# Shaping a minibinder for a DUF4387 protein

The target is a bacterial DUF4387 domain-containing protein, and the sequence used here may be one domain of it.

Target sequence: MRLRDLASTIRSKNAGVDLITFDILFKTREAYERAKACPALSREGIARLFRIPGDRIYSYVTFDPALAIKFTLRRQRPSGSAGEHDLFGAQQYAPLLDVEVS

The binding site spans several strands and nearby helical residues, mixing hydrophobic side chains with charged ones. Facing it is a minibinder of 76 residues.

Starting design: SKEDTLVDLFRKLILNDDDPEVVIETILKIHAHIKRNWPPDDPAGKEYSRDFKEYLLQQRGGIPEYRDVIALVMAN

Predicted structure:
């Protein structure tokens, strides 16, 4: 089952010029608990998915009462640099959409 | 429902990192909502309060703007 089918919200947003924050809000507690147990969505899985070293993960948190996973990545290129077309970081969540969650 | 409202408030808390005034207001709303809707001995209310306090200390505890509101929540 894909992450897009389990989450009610998947979003990304710039956090200053060198950080981007991702929020995944789940439809149900069952969906959240499945995602929380999924290696592809662990801190290490996120590093692999975005093809970054683990030390570029600025923060990673799961928050049970919100049924949410939230993490922040350090960008290699500042937002608004030459060749960058997503000035607000709002399209960076695309790699998450098709992550398979068993 | 009171549970749905609480989930929405917790979501508002985590989604609004970049606005200290919204964060403070939301912390106060969560604190008040838990106290208003769960008796002190209710296990669900106790669990919500514990999770809330742990999140505040872990994710907001070193930020000067939140010191007073966090202290208020911890004392009550």
């Amino acid at each position: 089952m894909r992450l897009r089918d389990l989450a009610s919200t998947i979003r990304s947003k710039n956090a200053g010029v060198d950080l981007i924050t991702f929020d995944i809000l789940f439809k149900t507690r069952e969906a959240y608990e499945r995602a929380k147990a999924c290696p592809a969505l662990s801190r290490e899985g996120i590093a692999r998915l975005f093809r970054i070293p683990g030390d570029r993960i600025y923060s990673y948190v799961t928050f049970d009462p919100a049924l949410a996973i939230k993490f922040t990545l350090r960008r290699q290129r500042p937002s608004g640099s030459a060749g960058e077309h997503d000035l607000f970081g709002a399209q960076q969540y695309a790699p998450l959409l098709d992550v398979e969650v068993s | 429902s009171k549970e749905d409202t609480l989930v929405d408030l917790f979501r508002k808390l985590i989604l609004n990192d970049d606005d200290p005034e919204v964060v403070i207001e939301t912390i106060l709303k969560i604190h008040a909502h838990i106290k208003r809707n769960w008796p002190p001995d209710d296990p669900a209310g106790k669990e919500y309060s514990r999770d809330f306090k742990e999140y505040l200390l872990q994710q907001r505890g070193g930020i000067p703007e939140y010191r007073d509101v966090i202290a208020l929540v911890m004392a009550n």

None of these binders has been made or tested, so all structures and binding effects are predictions.

The target's L25, F63, P65, A66 and A68 form the nonpolar part of the site, and its R11, K13, D23 and K70 form the charged part. The binder meets them with helix 1, the loop that follows, and helix 3. Each trial makes one substitution in the running best, which is replaced only when computed binding improves.

## Helix 1 and the adjoining loop

What happens when R11M puts methionine into the binder's helix 1? Computed binding goes down. The arginine rests against the target's L25 and A66 and hydrogen-bonds to the backbone of F26 and A66. Methionine keeps the packing, but its side chain cannot donate hydrogen bonds, which probably explains the loss.

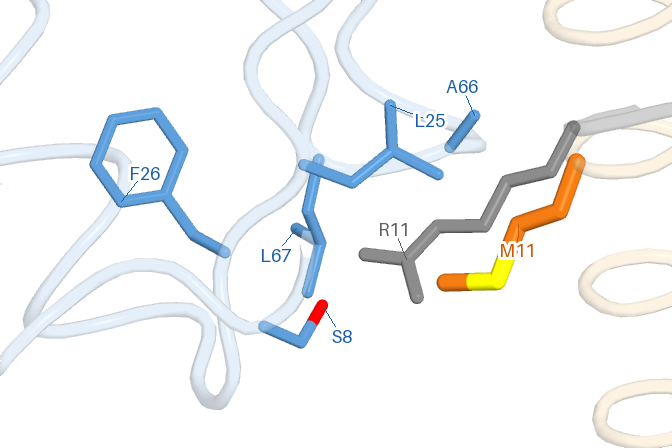
R11M beside target L25, F26 and A66, with the old side chain in gray, the new one in orange and the target's residues in blue. Throughout, dashed lines are the polar contacts of just the one model drawn; the text goes by what most predictions agree on, which may be fewer bonds.

How does the binder's loop respond to D17Y? The modelled interaction gets much weaker. The aspartate forms a salt bridge with the target's K70, which neutral tyrosine cannot replace. That may contribute, but this variant cannot be placed reliably on the target, so the cause is uncertain.

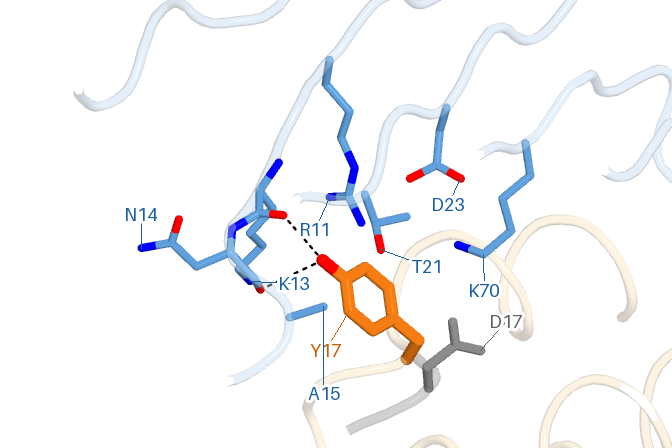
D17Y with target R11, K13, D23 and K70.

What does L15Y do at the end of helix 1? It lowers computed binding. Leucine lies against the target's R11 and D23, whereas tyrosine keeps R11 and leaves D23. A backbone hydrogen bond to target R11 appears, as does a salt bridge from binder D17 to target K13, but these apparently do not compensate.

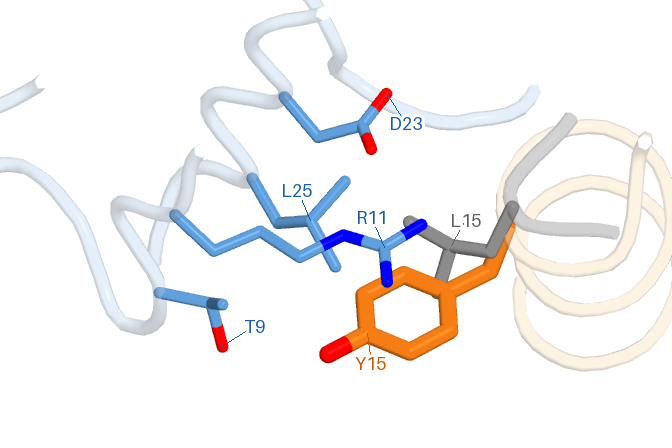
L15Y near target R11, D23 and L25.

## Around the target's P65

Does adding a hydroxyl to helix 1 with F10Y matter? Computed binding stays about level, and F10 remains. Both rings sit against the target's F63, P65 and A66, and the hydroxyl finds no hydrogen-bond partner. Elsewhere, binder V7 and L15 gain packing, while binder D51 loses touch with target P65.

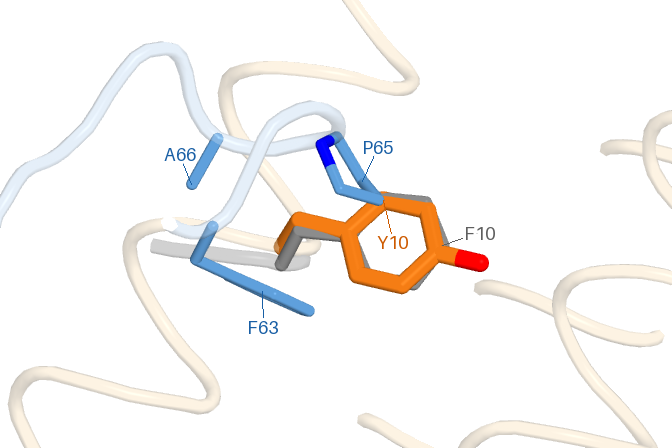
F10Y with target F63, P65 and A66.

What if D51R reverses a charge on helix 3? The modelled interaction is essentially unchanged, so D51 stays. Aspartate touches the target's P65. Arginine does too, adding packing and a salt bridge with target D64 and a hydrogen bond to the backbone of target T62. The cost of ordering and desolvating a long, charged side chain may cancel those gains.

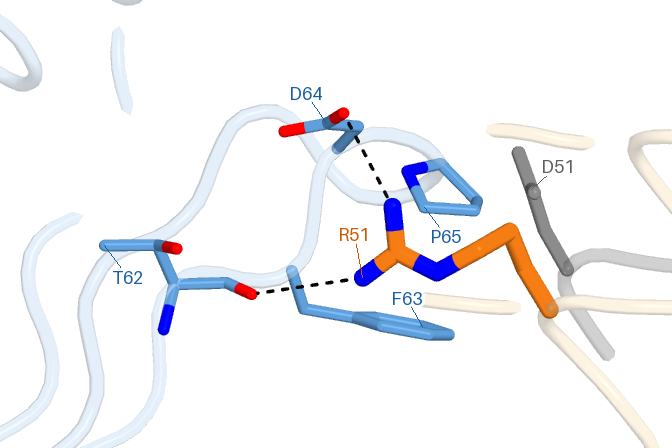
D51R beside target T62, D64 and P65.

## Along the target's strands

How does the design fare with D18N in the loop? Computed binding hardly moves, and D18 is retained. The aspartate's salt bridge to the target's K13 gives way to a glancing contact with K13 and N14. This suggests that the charge pair contributes little on balance.

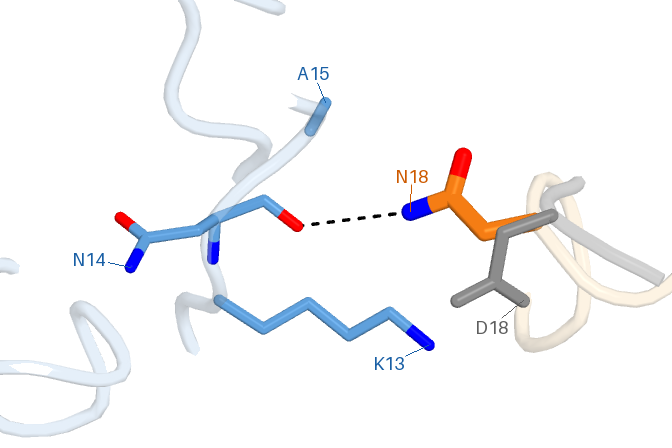
D18N near target K13 and N14.

What does glutamine do in helix 1, as R11Q? Computed binding goes up, and this variant becomes the running best. Like arginine, glutamine lies against the target's L25 and A66 and hydrogen-bonds to the backbone of F26 and A66. In addition, binder V7 now meets target L67, and binder L15 meets target L25. A shorter, neutral donor may let the helix settle more closely while keeping the bonds that methionine loses.

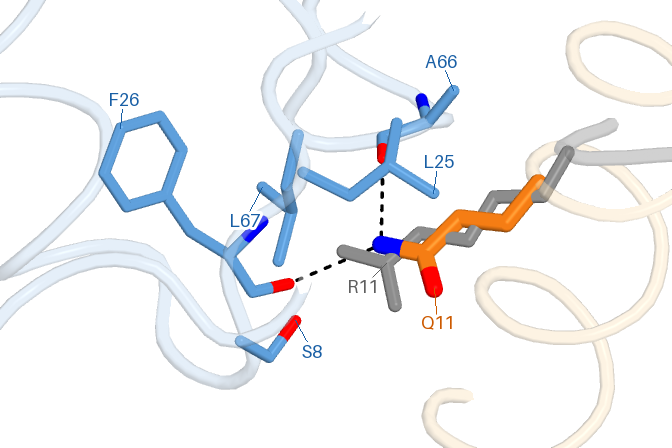
R11Q with target L25, F26, A66 and L67.

What about an amide one turn along, with L15N? The modelled interaction weakens. In the running best, leucine contacts the target's R11, D23 and L25 and has a backbone hydrogen bond with R11. Asparagine loses that bond and the D23 contact, and its polar side chain is probably a poorer cover for this surface.

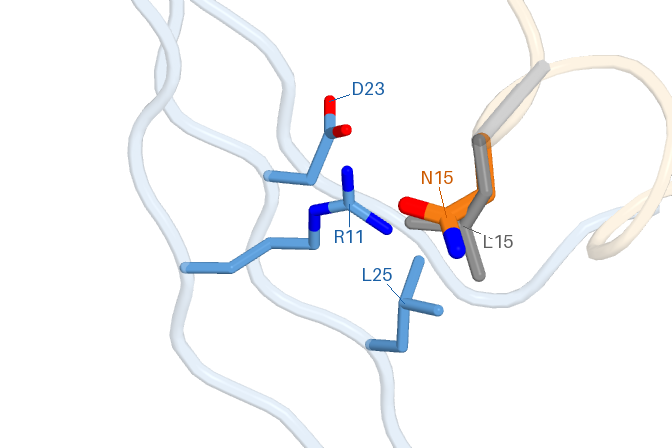
L15N beside target R11, D23 and L25.

What follows from trimming a carbon off helix 1 with I14V? The modelled interaction gets stronger, and V14 joins Q11 in the running best. Just before this substitution, isoleucine offers only a backbone hydrogen bond to the target's K70. Valine keeps it and nestles against target F63 and A68, so the smaller branched side chain seems to fit better. The gain comes even though binder D17 now lies near the similarly charged target D23.

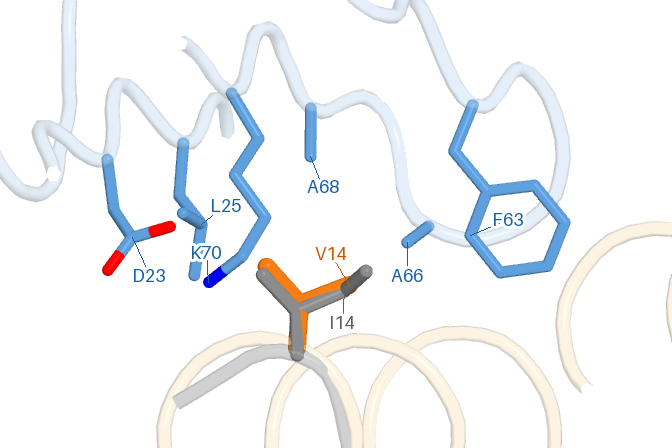
I14V with target F63, A68 and K70.

## Around the target's F63

How does helix 3 take the larger ring of Y55W? Computed binding falls. Tryptophan leans on the target's F63 as tyrosine does, but binder D51 loses contact with target P65, perhaps because the extra bulk shifts the helix. A new salt bridge from binder D8 to target K27 does not make up the difference, nor does the separation of binder D17 from target D23.

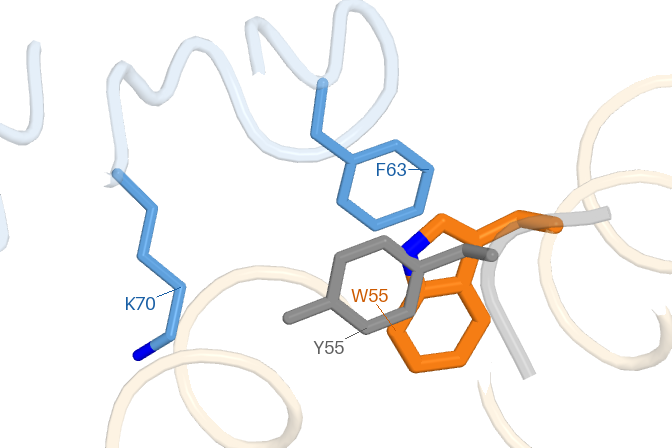
Y55W near target F63 and K70.

And what of a branched aliphatic side chain there, Y55I? This too weakens the modelled interaction. Isoleucine keeps the contact with the target's F63 and adds one with P65, so the contacts do not explain the loss. Tyrosine's flat ring may simply match the surface better.

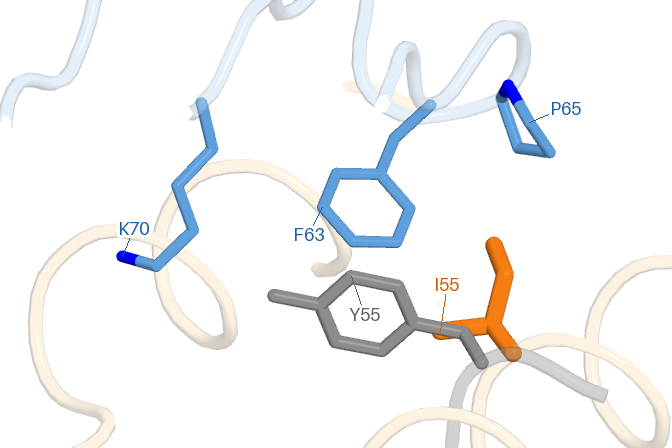
Y55I with target F63, P65 and K70.

What happens when V14K brings a charge into helix 1? Computed binding drops sharply. Valine sits against the target's F63 and A68, while the lysine variant has no dependable modelled position. A long, charged side chain is probably hard to accommodate in this nonpolar spot, especially beside the target's positive K70.

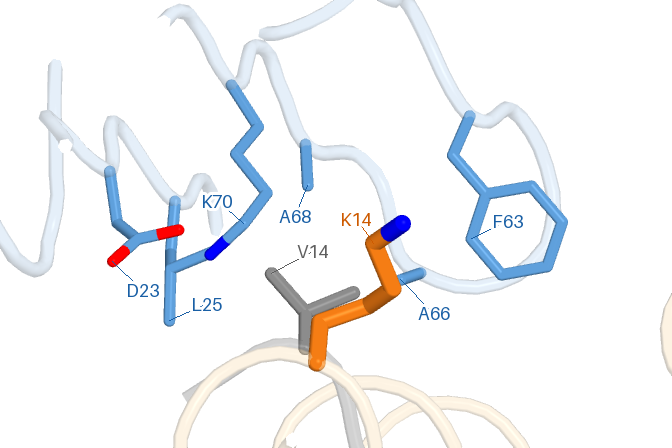
V14K beside target F63, A68 and K70.

How does a flexible side chain fare on helix 3, with Y55M? The modelled interaction gets weaker. Methionine still reaches the target's F63, but binder D51 parts from target P65. Since tryptophan, isoleucine and methionine all touch F63, that contact alone seems insufficient to account for the preference for tyrosine.

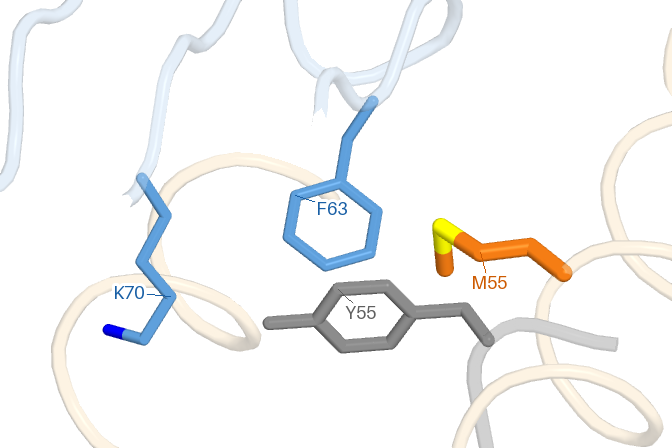
Y55M with target F63 and K70.

## The charged patch and the face of helix 1

What does D17Y do in the loop now that the binder carries Q11 and V14? Computed binding is about the same, and D17 stays. Tyrosine gives up the salt bridge with the target's K70, but it also removes the repulsion with target D23, hydrogen-bonds to target R11 and rests on target T21. These effects plausibly balance. The same substitution is very costly in the starting design, so its effect depends on the surrounding sequence.

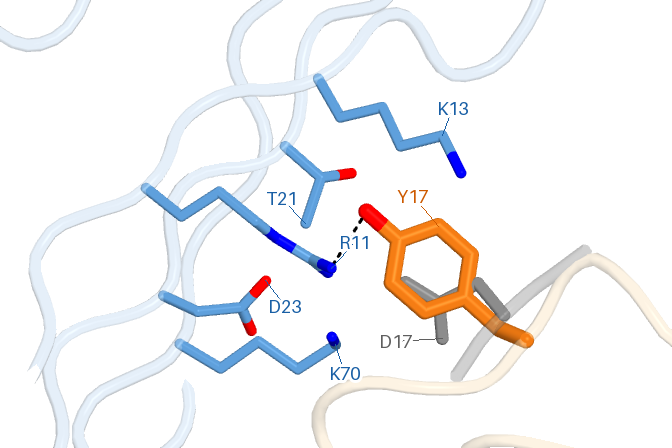
D17Y near target R11, T21, D23 and K70.

What comes of a smaller, more polar ring in helix 1, F10H? Computed binding declines. Histidine touches the target's F63, P65 and A66 just as phenylalanine does, though binder D51 loses its P65 contact. Placing ring nitrogens against this nonpolar patch without hydrogen-bond partners is a likely cost.

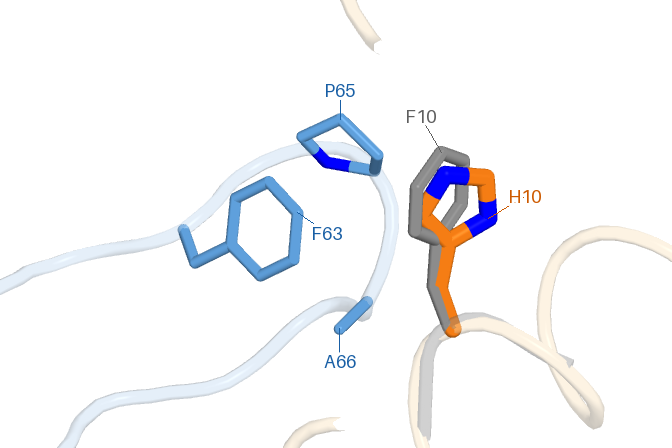
F10H beside target F63, P65 and A66.

How does the end of helix 1 respond to an acid, L15D? The modelled interaction loses strength. Aspartate forms a salt bridge with the target's R11 but also sits near its negative D23. Leucine's packing and backbone hydrogen bond disappear, and binder V14 loses target A68. Together these changes seem to outweigh the new charge pair.

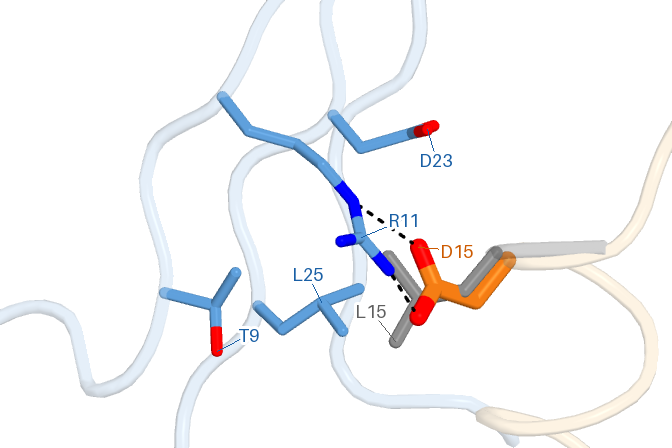
L15D with target R11, D23 and L25.

What does L15Y do in the present running best? It leaves computed binding roughly where it is, so L15 is kept. Tyrosine preserves the packing and backbone hydrogen bond with the target's R11 while giving up D23 and L25. The contacts do not show why this is tolerated here but costly in the starting design.

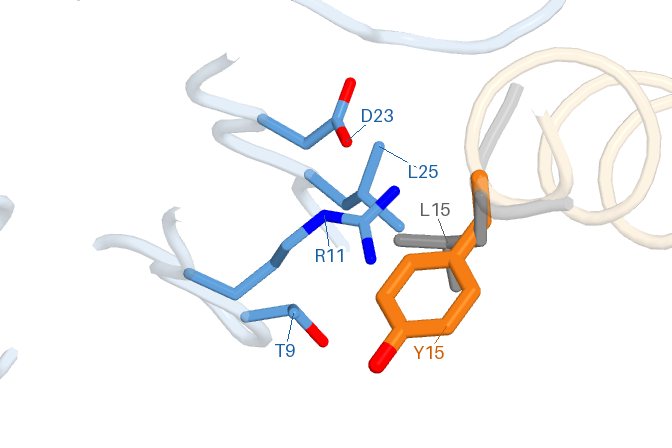
L15Y beside target R11, D23 and L25.

What if F10A removes the ring from helix 1 altogether? Computed binding rises, and A10 enters the running best. Alanine still touches the target's F63, P65 and A66. Meanwhile, binder L6 and Y48 reach target P65, and binder V14 reaches target D23. A small nonpolar side chain may let its neighbours close in, without the polarity that histidine brings.

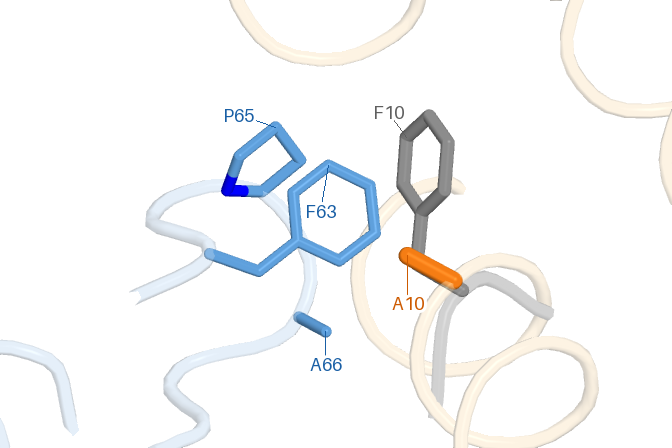
F10A with target F63, P65 and A66.

## The whole interface

The best design overall carries F10A, R11Q and I14V. Its computed binding is far stronger than that of the starting design, and its interface is predicted with confidence.

Final design: SKEDTLVDLAQKLVLNDDDPEVVIETILKIHAHIKRNWPPDDPAGKEYSRDFKEYLLQQRGGIPEYRDVIALVMAN

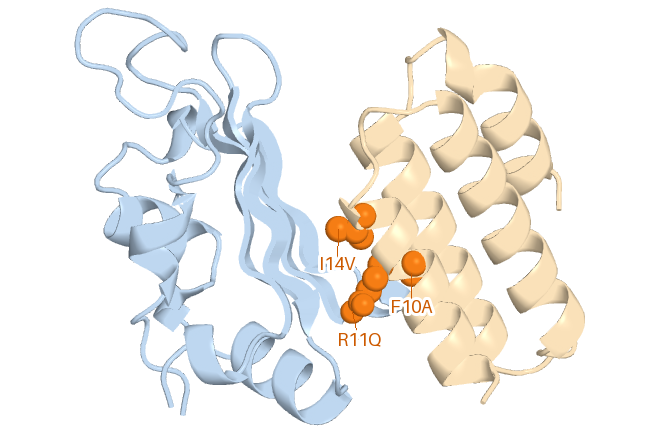
The final complex, with the target in pale blue, the binder in pale orange and the side chains changed by F10A, R11Q and I14V as orange spheres.

For this target, the predictions favor a compact face on the binder's helix 1. That means a small nonpolar residue at position 10, glutamine at 11 to hydrogen-bond with the target's backbone, and valine at 14 against target F63 and A68. Leucine at 15 covers target R11, D23 and L25, and tyrosine matches it only in the design carrying Q11 and V14. On helix 3, tyrosine is the preferred residue at 55, where it lies against target V61, F63 and K70 in the final model.

Salt bridges are a less dependable guide. Removing one at binder position 18 or adding one at 51 changes computed binding little, although aspartate at 17 is the safer choice across the backgrounds tried. The predictions favor avoiding histidine at 10, a side chain that cannot donate hydrogen bonds at 11, lysine at 14, short polar or acidic residues at 15, and tryptophan or aliphatic replacements at 55.